Interviewer: A tryptophan on a helix sits beside the strands and loops of this site. The target is a gamma-butyrobetaine hydroxylase-like N-terminal domain-containing protein from Lacipirellulaceae, and the binder is a nanobody, numbered sequentially along its chain.

Target: MSIISAPRDVQALRGESVLRIVWPDREDRLAFRFARGECQCAQCVNEWTGARILDPETVPLDITIEQMELVGAYAVRIHWSDGHQSGLYTWERLRKLGEQSTSSGSAS

Starting nanobody: QVQLQESGGGLVQPGGSLRLSCAASGSDSILDAMGWYRQPPGKQREWVATIIDEGFKMYADSVKGRFAISRDNAKNTVYLQMNDLKPEDTAVYYCNAYEGDEESWGQGTQVTVSS

Here is the predicted structure of the unmutated complex.
């Protein structure tokens, strides 16, 4: 189990369609559509083969977060507006996604 | 095995306040996370708030600005200060806690907001 400390803040900024994550050392902003397309639950990824079941291009452009809840000290569960509620995002996963977005994205 | 005991529920008028407490026993270490859920009459249990060991906390949108979660690690106790209570806050409130990924639940305390 990787040891990633919990962030200082996690906010669904629905007006911007951005999940804002404030870590002790950095801030990451993940587009809702990106985060939804990166879901790793059993409905989105085949656990046996690793093949992606969810086609990220099918995620609605206007996808939004309807609810988030903390799961223990290690994750957040996100309820998406397309009805998907099995998405568990560990802090390790969210940190990795934030780093991927920064290294591949256009800076603002 | 962590054991959780809620207290502080009761009957209150709209606009009133209550403070819920939940004491944990059966663990020698600080619990990784403690929190509150509630089950309104005839509805599914819903998340209210969680606080982790380091003090990070989150709230459901419906209670932000009105409820405050806190913990006293010396007493292994979590609190929920509920202000500006509304009839829709009526529910059985359950405490939960995590030791690692192991989840424990209390038995619940009734909160009723009614005139």
């Amino acid at each position: 189990m990787s040891i990633i400390s919990a962030p200082r803040d996690v906010q669904a900024l629905r007006g911007e369609s951005v999940l804002r994550i404030v870590w002790p050392d950095r801030e990451d902003r993940l587009a809702f559509r990106f985060a939804r397309g990166e879901c790793q639950c059993a409905q989105c990824v085949n656990e046996w083969t690793g093949a992606r079941i969810l086609d990220p291009e099918t995620v609605p452009l206007d996808i939004t977060i309807e609810q988030m809840e903390l799961v223990g000290a290690y994750a957040v569960r996100i309820h998406w507006s397309d009805g998907h509620q099995s998405g568990l995002y560990t802090w390790e996963r969210l940190r990795k996604l934030g780093e991927q977005s920064t290294s591949s994205g256009s800076a603002s | 095995q962590v054991q959780l005991q809620e207290s502080g529920g009761g009957l209150v008028q709209p606009g009133g306040s209550l403070r819920l407490s939940c004491a944990a026993s059966g663990s020698d270490s600080i619990l990784d996370a403690m929190g509150w859920y509630r089950q309104p009459p005839g509805k599914q249990r819903e998340w209210v708030a969680t606080i982790i060991d380091e003090g990070f906390k989150m709230y459901a949108d419906s209670v932000k600005g009105r409820f405050a979660i806190s913990r006293d690690n010396a007493k292994n106790t979590v609190y929920l200060q509920m202000n500006d209570l509304k009839p829709e806050d009526t529910a059985v409130y359950y405490c939960n806690a995590y030791e690692g990924d192991e989840e424990s639940w209390g038995q619940g305390t009734q909160v009723t907001v009614s005139s």

How do they meet?

Designer: The complexes are modelled, so every structure and outcome is a prediction, not a measurement. The nanobody's CDR2 loop covers that tryptophan, W91, along with target L70, while CDR3 lies against target Y74.

Interviewer: The first mutant is Y98I, in CDR3, where the tyrosine rests on target V71, G72 and Y74. Is binding enhanced?

Designer: No, predicted binding is greatly diminished. No reliable pose emerges, but isoleucine probably cannot cover that patch as a flat ring does.

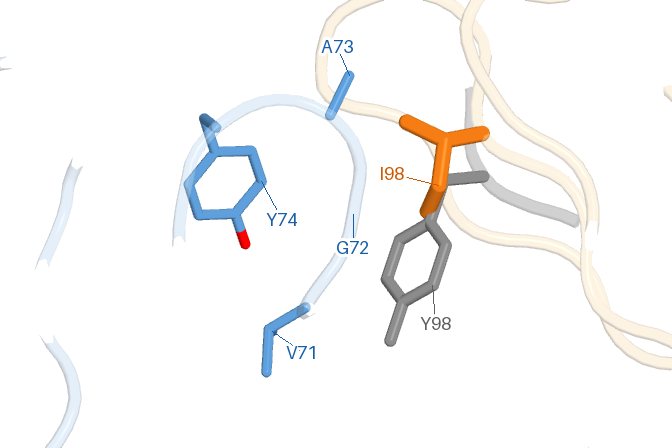
Y98I beside target V71, G72 and Y74, with the old side chain gray, the new one orange and target residues blue. Only one of the repeated predictions is pictured each time, with dashes for its possible hydrogen bonds; the discussion ignores those that don't recur across predictions.

Interviewer: Next come A33G, T50L, F56R and Y98W. A33 touches target G72 and A73, T50 meets target L70, F56 spans target P7 to V10, L70 and W91, and Y98 covers the patch just described. What happens to the bound state?

Designer: It is predicted to be strongly destabilised. Without a dependable pose, the loss cannot be traced to any one change.

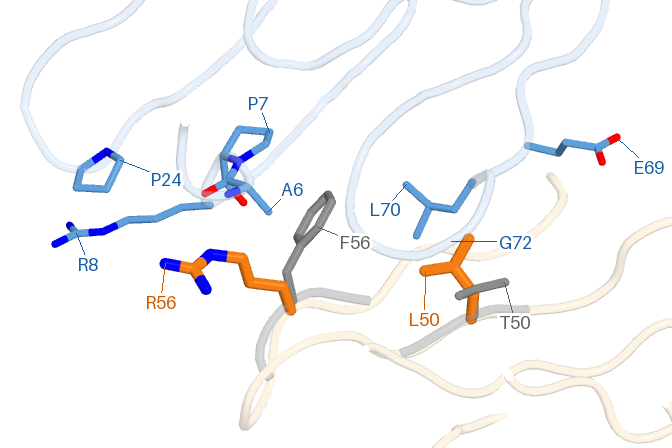
F56R and T50L laid onto the earlier pose, near target P7, R8 and L70.

Interviewer: D32N alters a CDR1 residue that grazes target A73, and F56G removes the ring lying on target L70 and W91. Is that an upgrade?

Designer: No, it's a predicted downgrade, with no clear placement. Losing the ring's broad packing is a plausible cause, though D32N may contribute.

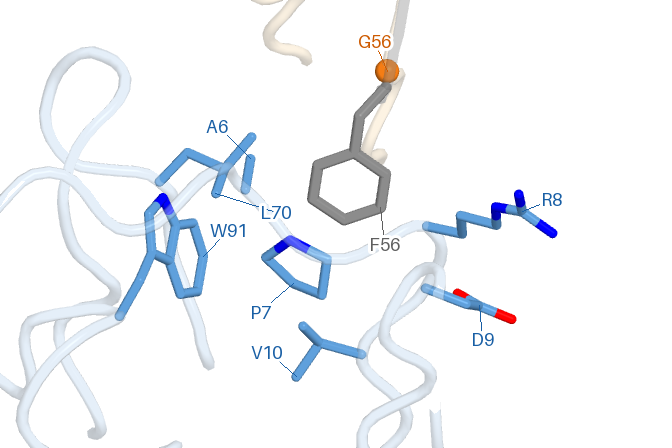
F56G laid onto the earlier pose, near target D9, L70 and W91.

Interviewer: In CDR2, M58 lies against target M68 and L70. Briefly, what does M58N do?

Designer: It sharply erodes predicted binding and leaves the pose uncertain. A short, polar asparagine is probably a poor partner for those greasy side chains.

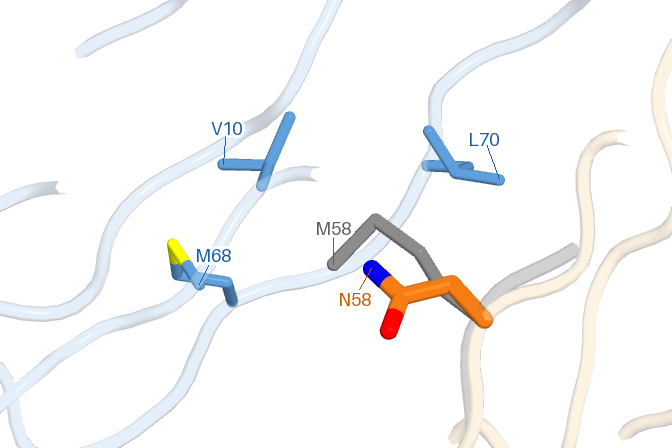
M58N laid onto the earlier pose, near target V10, M68 and L70.

Interviewer: A33R and T50I replace small residues, the first on target G72 and A73, the second on target L70. Tighter or looser?

Designer: Much looser, by prediction. There is no trustworthy pose, but larger side chains may crowd this closely fitting stretch.

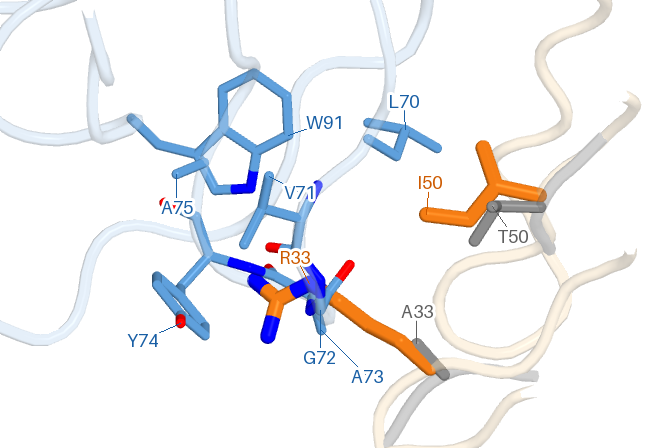
A33R and T50I laid onto the earlier pose, near target L70, G72 and A73.

Interviewer: D101, in CDR3, leans on target Y74. Does D101R enhance binding?

Designer: Yes, predicted binding is greatly enhanced, and this becomes the working design. Arginine leans on the same tyrosine, so the contacts alone don't explain the gain. Its long, positive side chain may better suit the ring and the nearby acidic target E92.

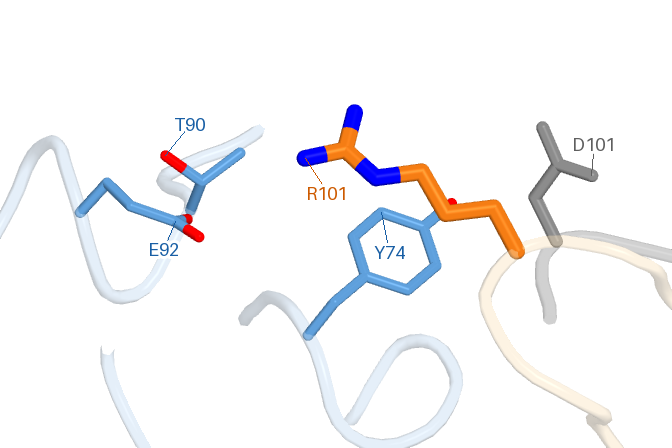
D101R beside target Y74, T90 and E92.

Interviewer: Now L31I with I52T. L31 has no lasting contact, while I52 touches target L70 and A73. How is the bound state affected?

Designer: It is stabilised in the prediction, and both changes are kept. T52 retains only target A73, and F56 loses target V10. However, W47 gains target L70, T50 hydrogen-bonds to that leucine's backbone, and M58 reaches target V76. A smaller residue at 52 may let its neighbours settle, though neither change is tested alone.

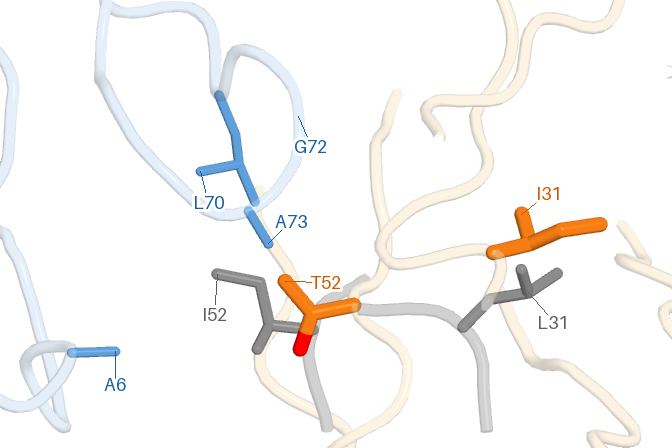
I52T and L31I, with target L70, G72 and A73.

Interviewer: T50D replaces that hydrogen-bonding threonine, and F56W enlarges the ring on target R8, D9, L70 and W91. An upgrade on the working design?

Designer: No, a steep predicted downgrade, without a credible pose. Burying a charge beside leucine could be costly, as could fitting the larger ring.

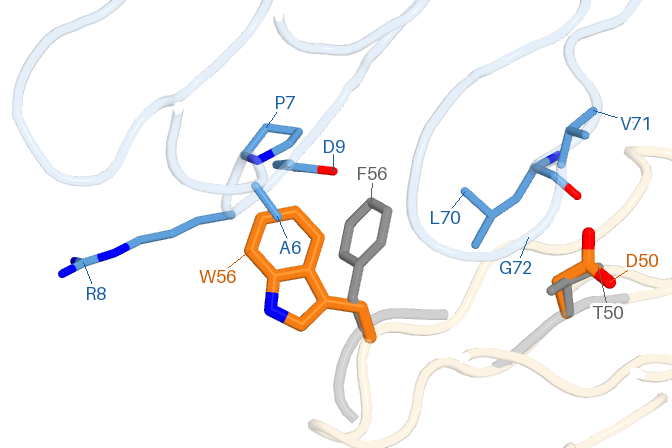
F56W and T50D laid onto the earlier pose, near target R8, D9 and L70.

Interviewer: Take I31L, T52I, D53Y and R101L. I31 and D53 make no regular contact, T52 touches target A73, and R101 meets target Y74. How does binding respond?

Designer: It is expected to erode badly. L31 and Y53 stay unengaged, while I52 and L101 keep the same partners. F56 regains target V10, but target L70 loses W47's packing and T50's hydrogen bond. Undoing the earlier changes, including the arginine, probably accounts for much of this.

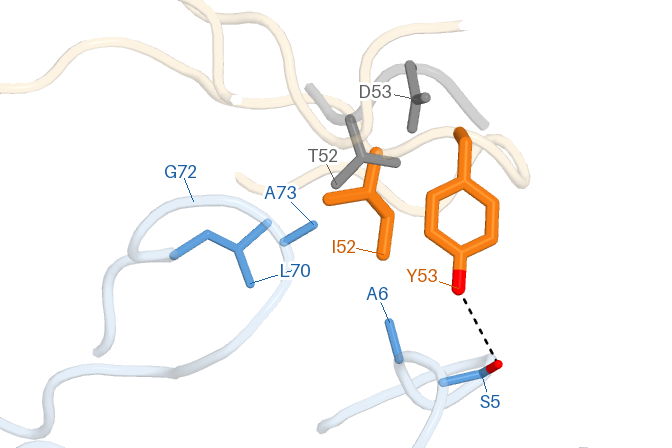
T52I and D53Y, with target A6, L70 and A73.

Interviewer: What about M58I with Y98F? The methionine touches target M68, L70 and V76, and the tyrosine target V71, G72 and Y74. Is this mutant tighter or looser?

Designer: It is predicted to be looser. F98 keeps the tyrosine's partners, but I58 holds only target L70, which W47 loses. That suggests methionine's reach matters, without isolating it.

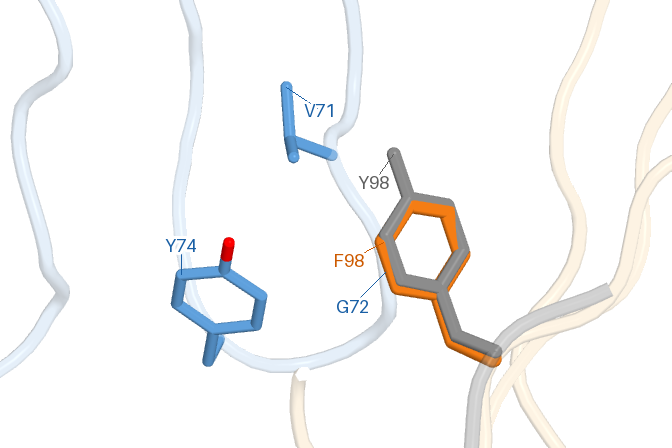
Y98F beside target V71, G72 and Y74.

Interviewer: T50F replaces the threonine bonded to target L70, and R101L the arginine on target Y74. Is binding enhanced?

Designer: No, it is heavily diminished in the prediction. Both new residues pack against the old partners. W47 now bonds to the backbone of target L70 but leaves target M68, and Y37 loses its hydrogen bond to target E69. Bulk at 50 may shift the framework, and losing the charge may also hurt.

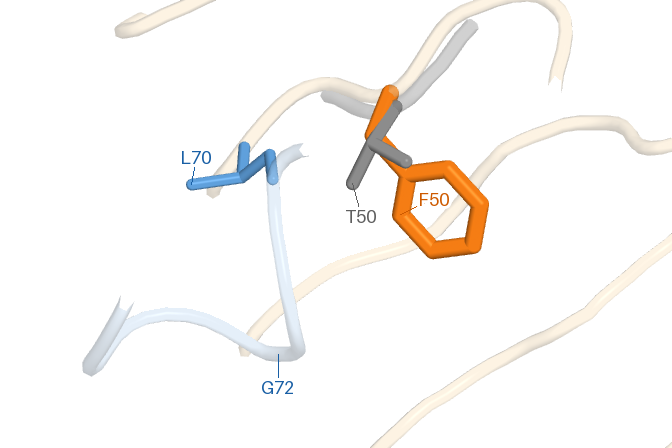
T50F beside target L70 and G72.

Interviewer: Consider A33G, T50G, E54Y and F56L. A33 sits on target G72 and A73, T50 bonds to target L70, E54 has no stable partner, and F56 covers target R8, D9, L70 and W91. What is the impact on the bound state?

Designer: It is predicted to be stabilised, so all four enter the working design. Y54 packs against target A6 and A73, hydrogen-bonding to the latter's backbone and to target W91. L56 keeps target D9 and W91, the glycines only brush the surface, and T52 gains target L70. The smaller residues may make room for the tyrosine to anchor, but the credit belongs to the set.

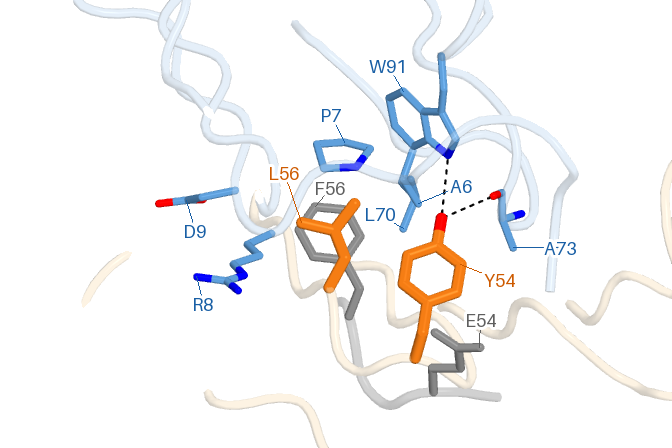
F56L and E54Y beside target A6, D9, A73 and W91.

Interviewer: Y98 still covers target V71, G72 and Y74. Is Y98P an upgrade?

Designer: No, it's a major predicted downgrade. Proline touches only target G72, and R101 loses target Y74. The ring is gone, and proline may also distort CDR3.

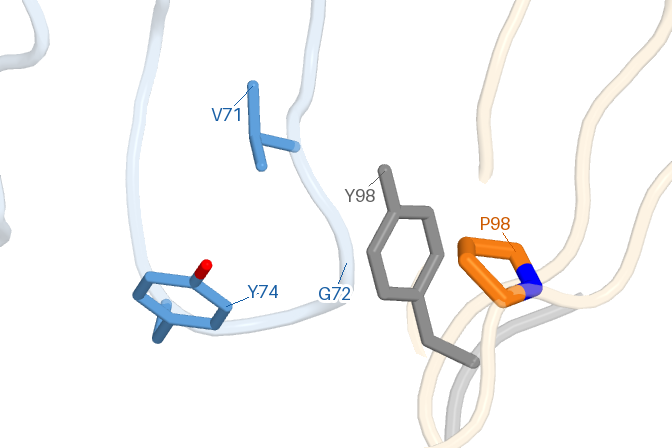
Y98P beside target V71, G72 and Y74.

Interviewer: Now G50I, T52Y, L56D and Y98T. G50 skims target L70, T52 meets target L70 and A73, L56 touches target D9 and W91, and Y98 has its usual patch. What does this do to binding?

Designer: It severely erodes predicted binding, and no convincing pose remains. Crowding at 50 and 52, repulsion from target D9 and the missing ring at 98 are all possible causes.

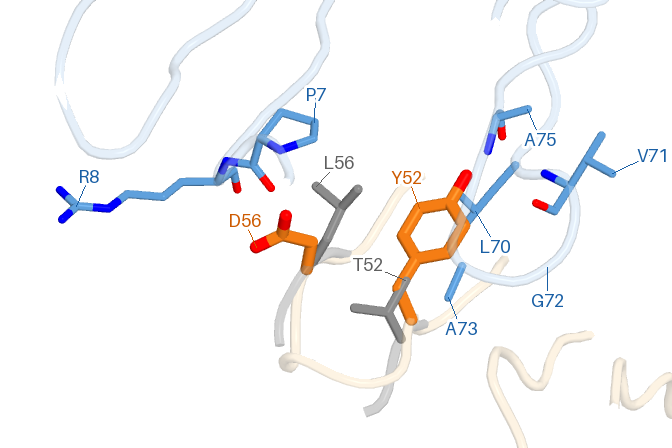
L56D and T52Y laid onto the earlier pose, near target R8, L70 and A73.

Interviewer: Another mutant combines G33A, Y98F, R101Y and E102R. G33 grazes target G72 and A73, Y98 and R101 share target Y74, and E102 has no consistent contact. Tighter or looser?

Designer: Neither. Predicted affinity roughly matches the working design, which stays. A33 packs against target G72 and A73, F98 keeps target V71 and G72 but loses Y74, and Y101 touches that tyrosine. R102 remains unengaged, though it might make up for the charge removed at 101.

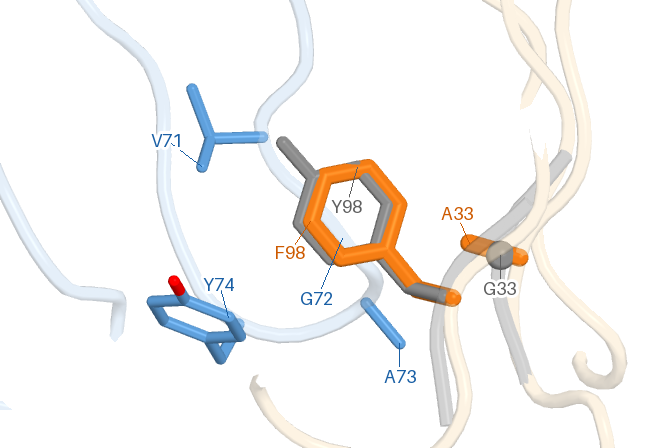
Y98F and G33A beside target V71, G72, A73 and Y74.

Interviewer: G50V adds a side chain where glycine skims target L70, and L56F restores a ring where leucine meets target D9 and W91. Is binding enhanced?

Designer: No, computed binding is much diminished. V50 touches target L70, F56 covers target R8 to V10 and L70, and R101 gains a salt bridge to target E92. Yet W47, T52 and Y54 lose their packing on target M68, L70 and A73, respectively. The added bulk seems to displace more useful contacts.

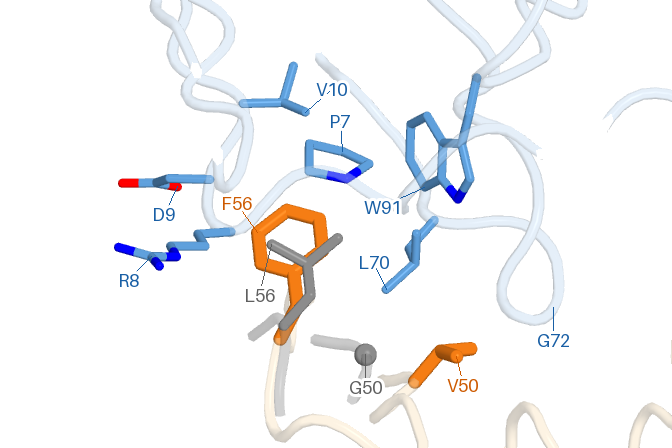
L56F and G50V beside target R8, D9, V10 and L70.

Interviewer: And G50L, Y54F, Y98P and G100H? The glycines lightly touch target L70 and Y74, respectively, Y54 bonds to target A73 and W91, and Y98 covers target V71, G72 and Y74. How does the bound state fare?

Designer: It is predicted to be greatly destabilised, with no settled pose. Y98P is already damaging alone, and phenylalanine lacks tyrosine's hydrogen-bonding hydroxyl, but their shares cannot be separated.

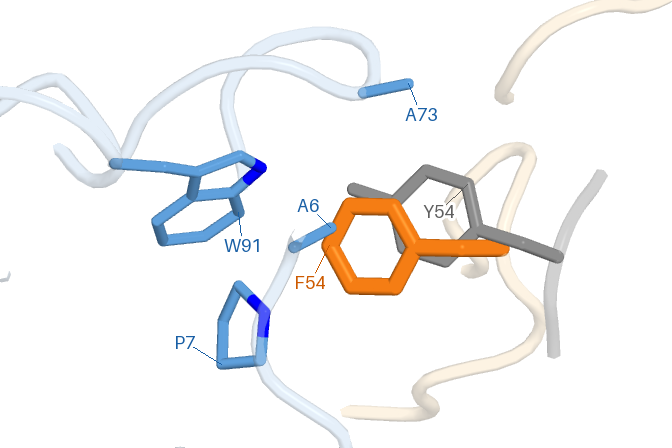
Y54F laid onto the earlier pose, near target A6, A73 and W91.

Interviewer: Which design comes out best overall?

Designer: The one carrying L31I, A33G, T50G, I52T, E54Y, F56L and D101R. Its predicted binding is far better than the start's, with moderate confidence in the modelled interface.

Final nanobody: QVQLQESGGGLVQPGGSLRLSCAASGSDSIIDGMGWYRQPPGKQREWVAGITDYGLKMYADSVKGRFAISRDNAKNTVYLQMNDLKPEDTAVYYCNAYEGREESWGQGTQVTVSS

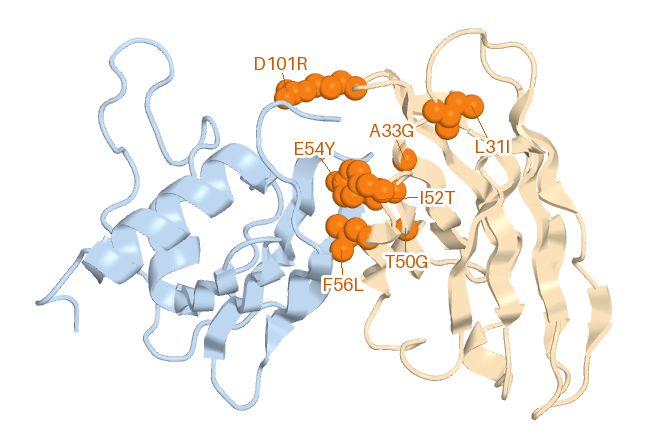
The final complex, with the target pale blue, the binder pale orange and side chains that differ from the start as orange spheres.

Interviewer: So what does this target want from a binder?

Designer: The predictions favor tyrosine at binder position 98, over target V71, G72 and Y74, with phenylalanine tolerated in one combination. They favor arginine at 101 beside target Y74, the only gain traced to a single change. Methionine at 58 and framework W47 cover the hydrophobic patch around target M68 and L70, while binder D61 forms a salt bridge with target R14.

They also favor tyrosine at 54, bonding to target A73 and W91, as a package with glycines at 33 and 50 and leucine at 56, alongside threonine at 52. They disfavor removing the ring at 98 or shortening 58. Bulk or charge at 50 also looks best avoided, although that evidence comes entirely from combined changes.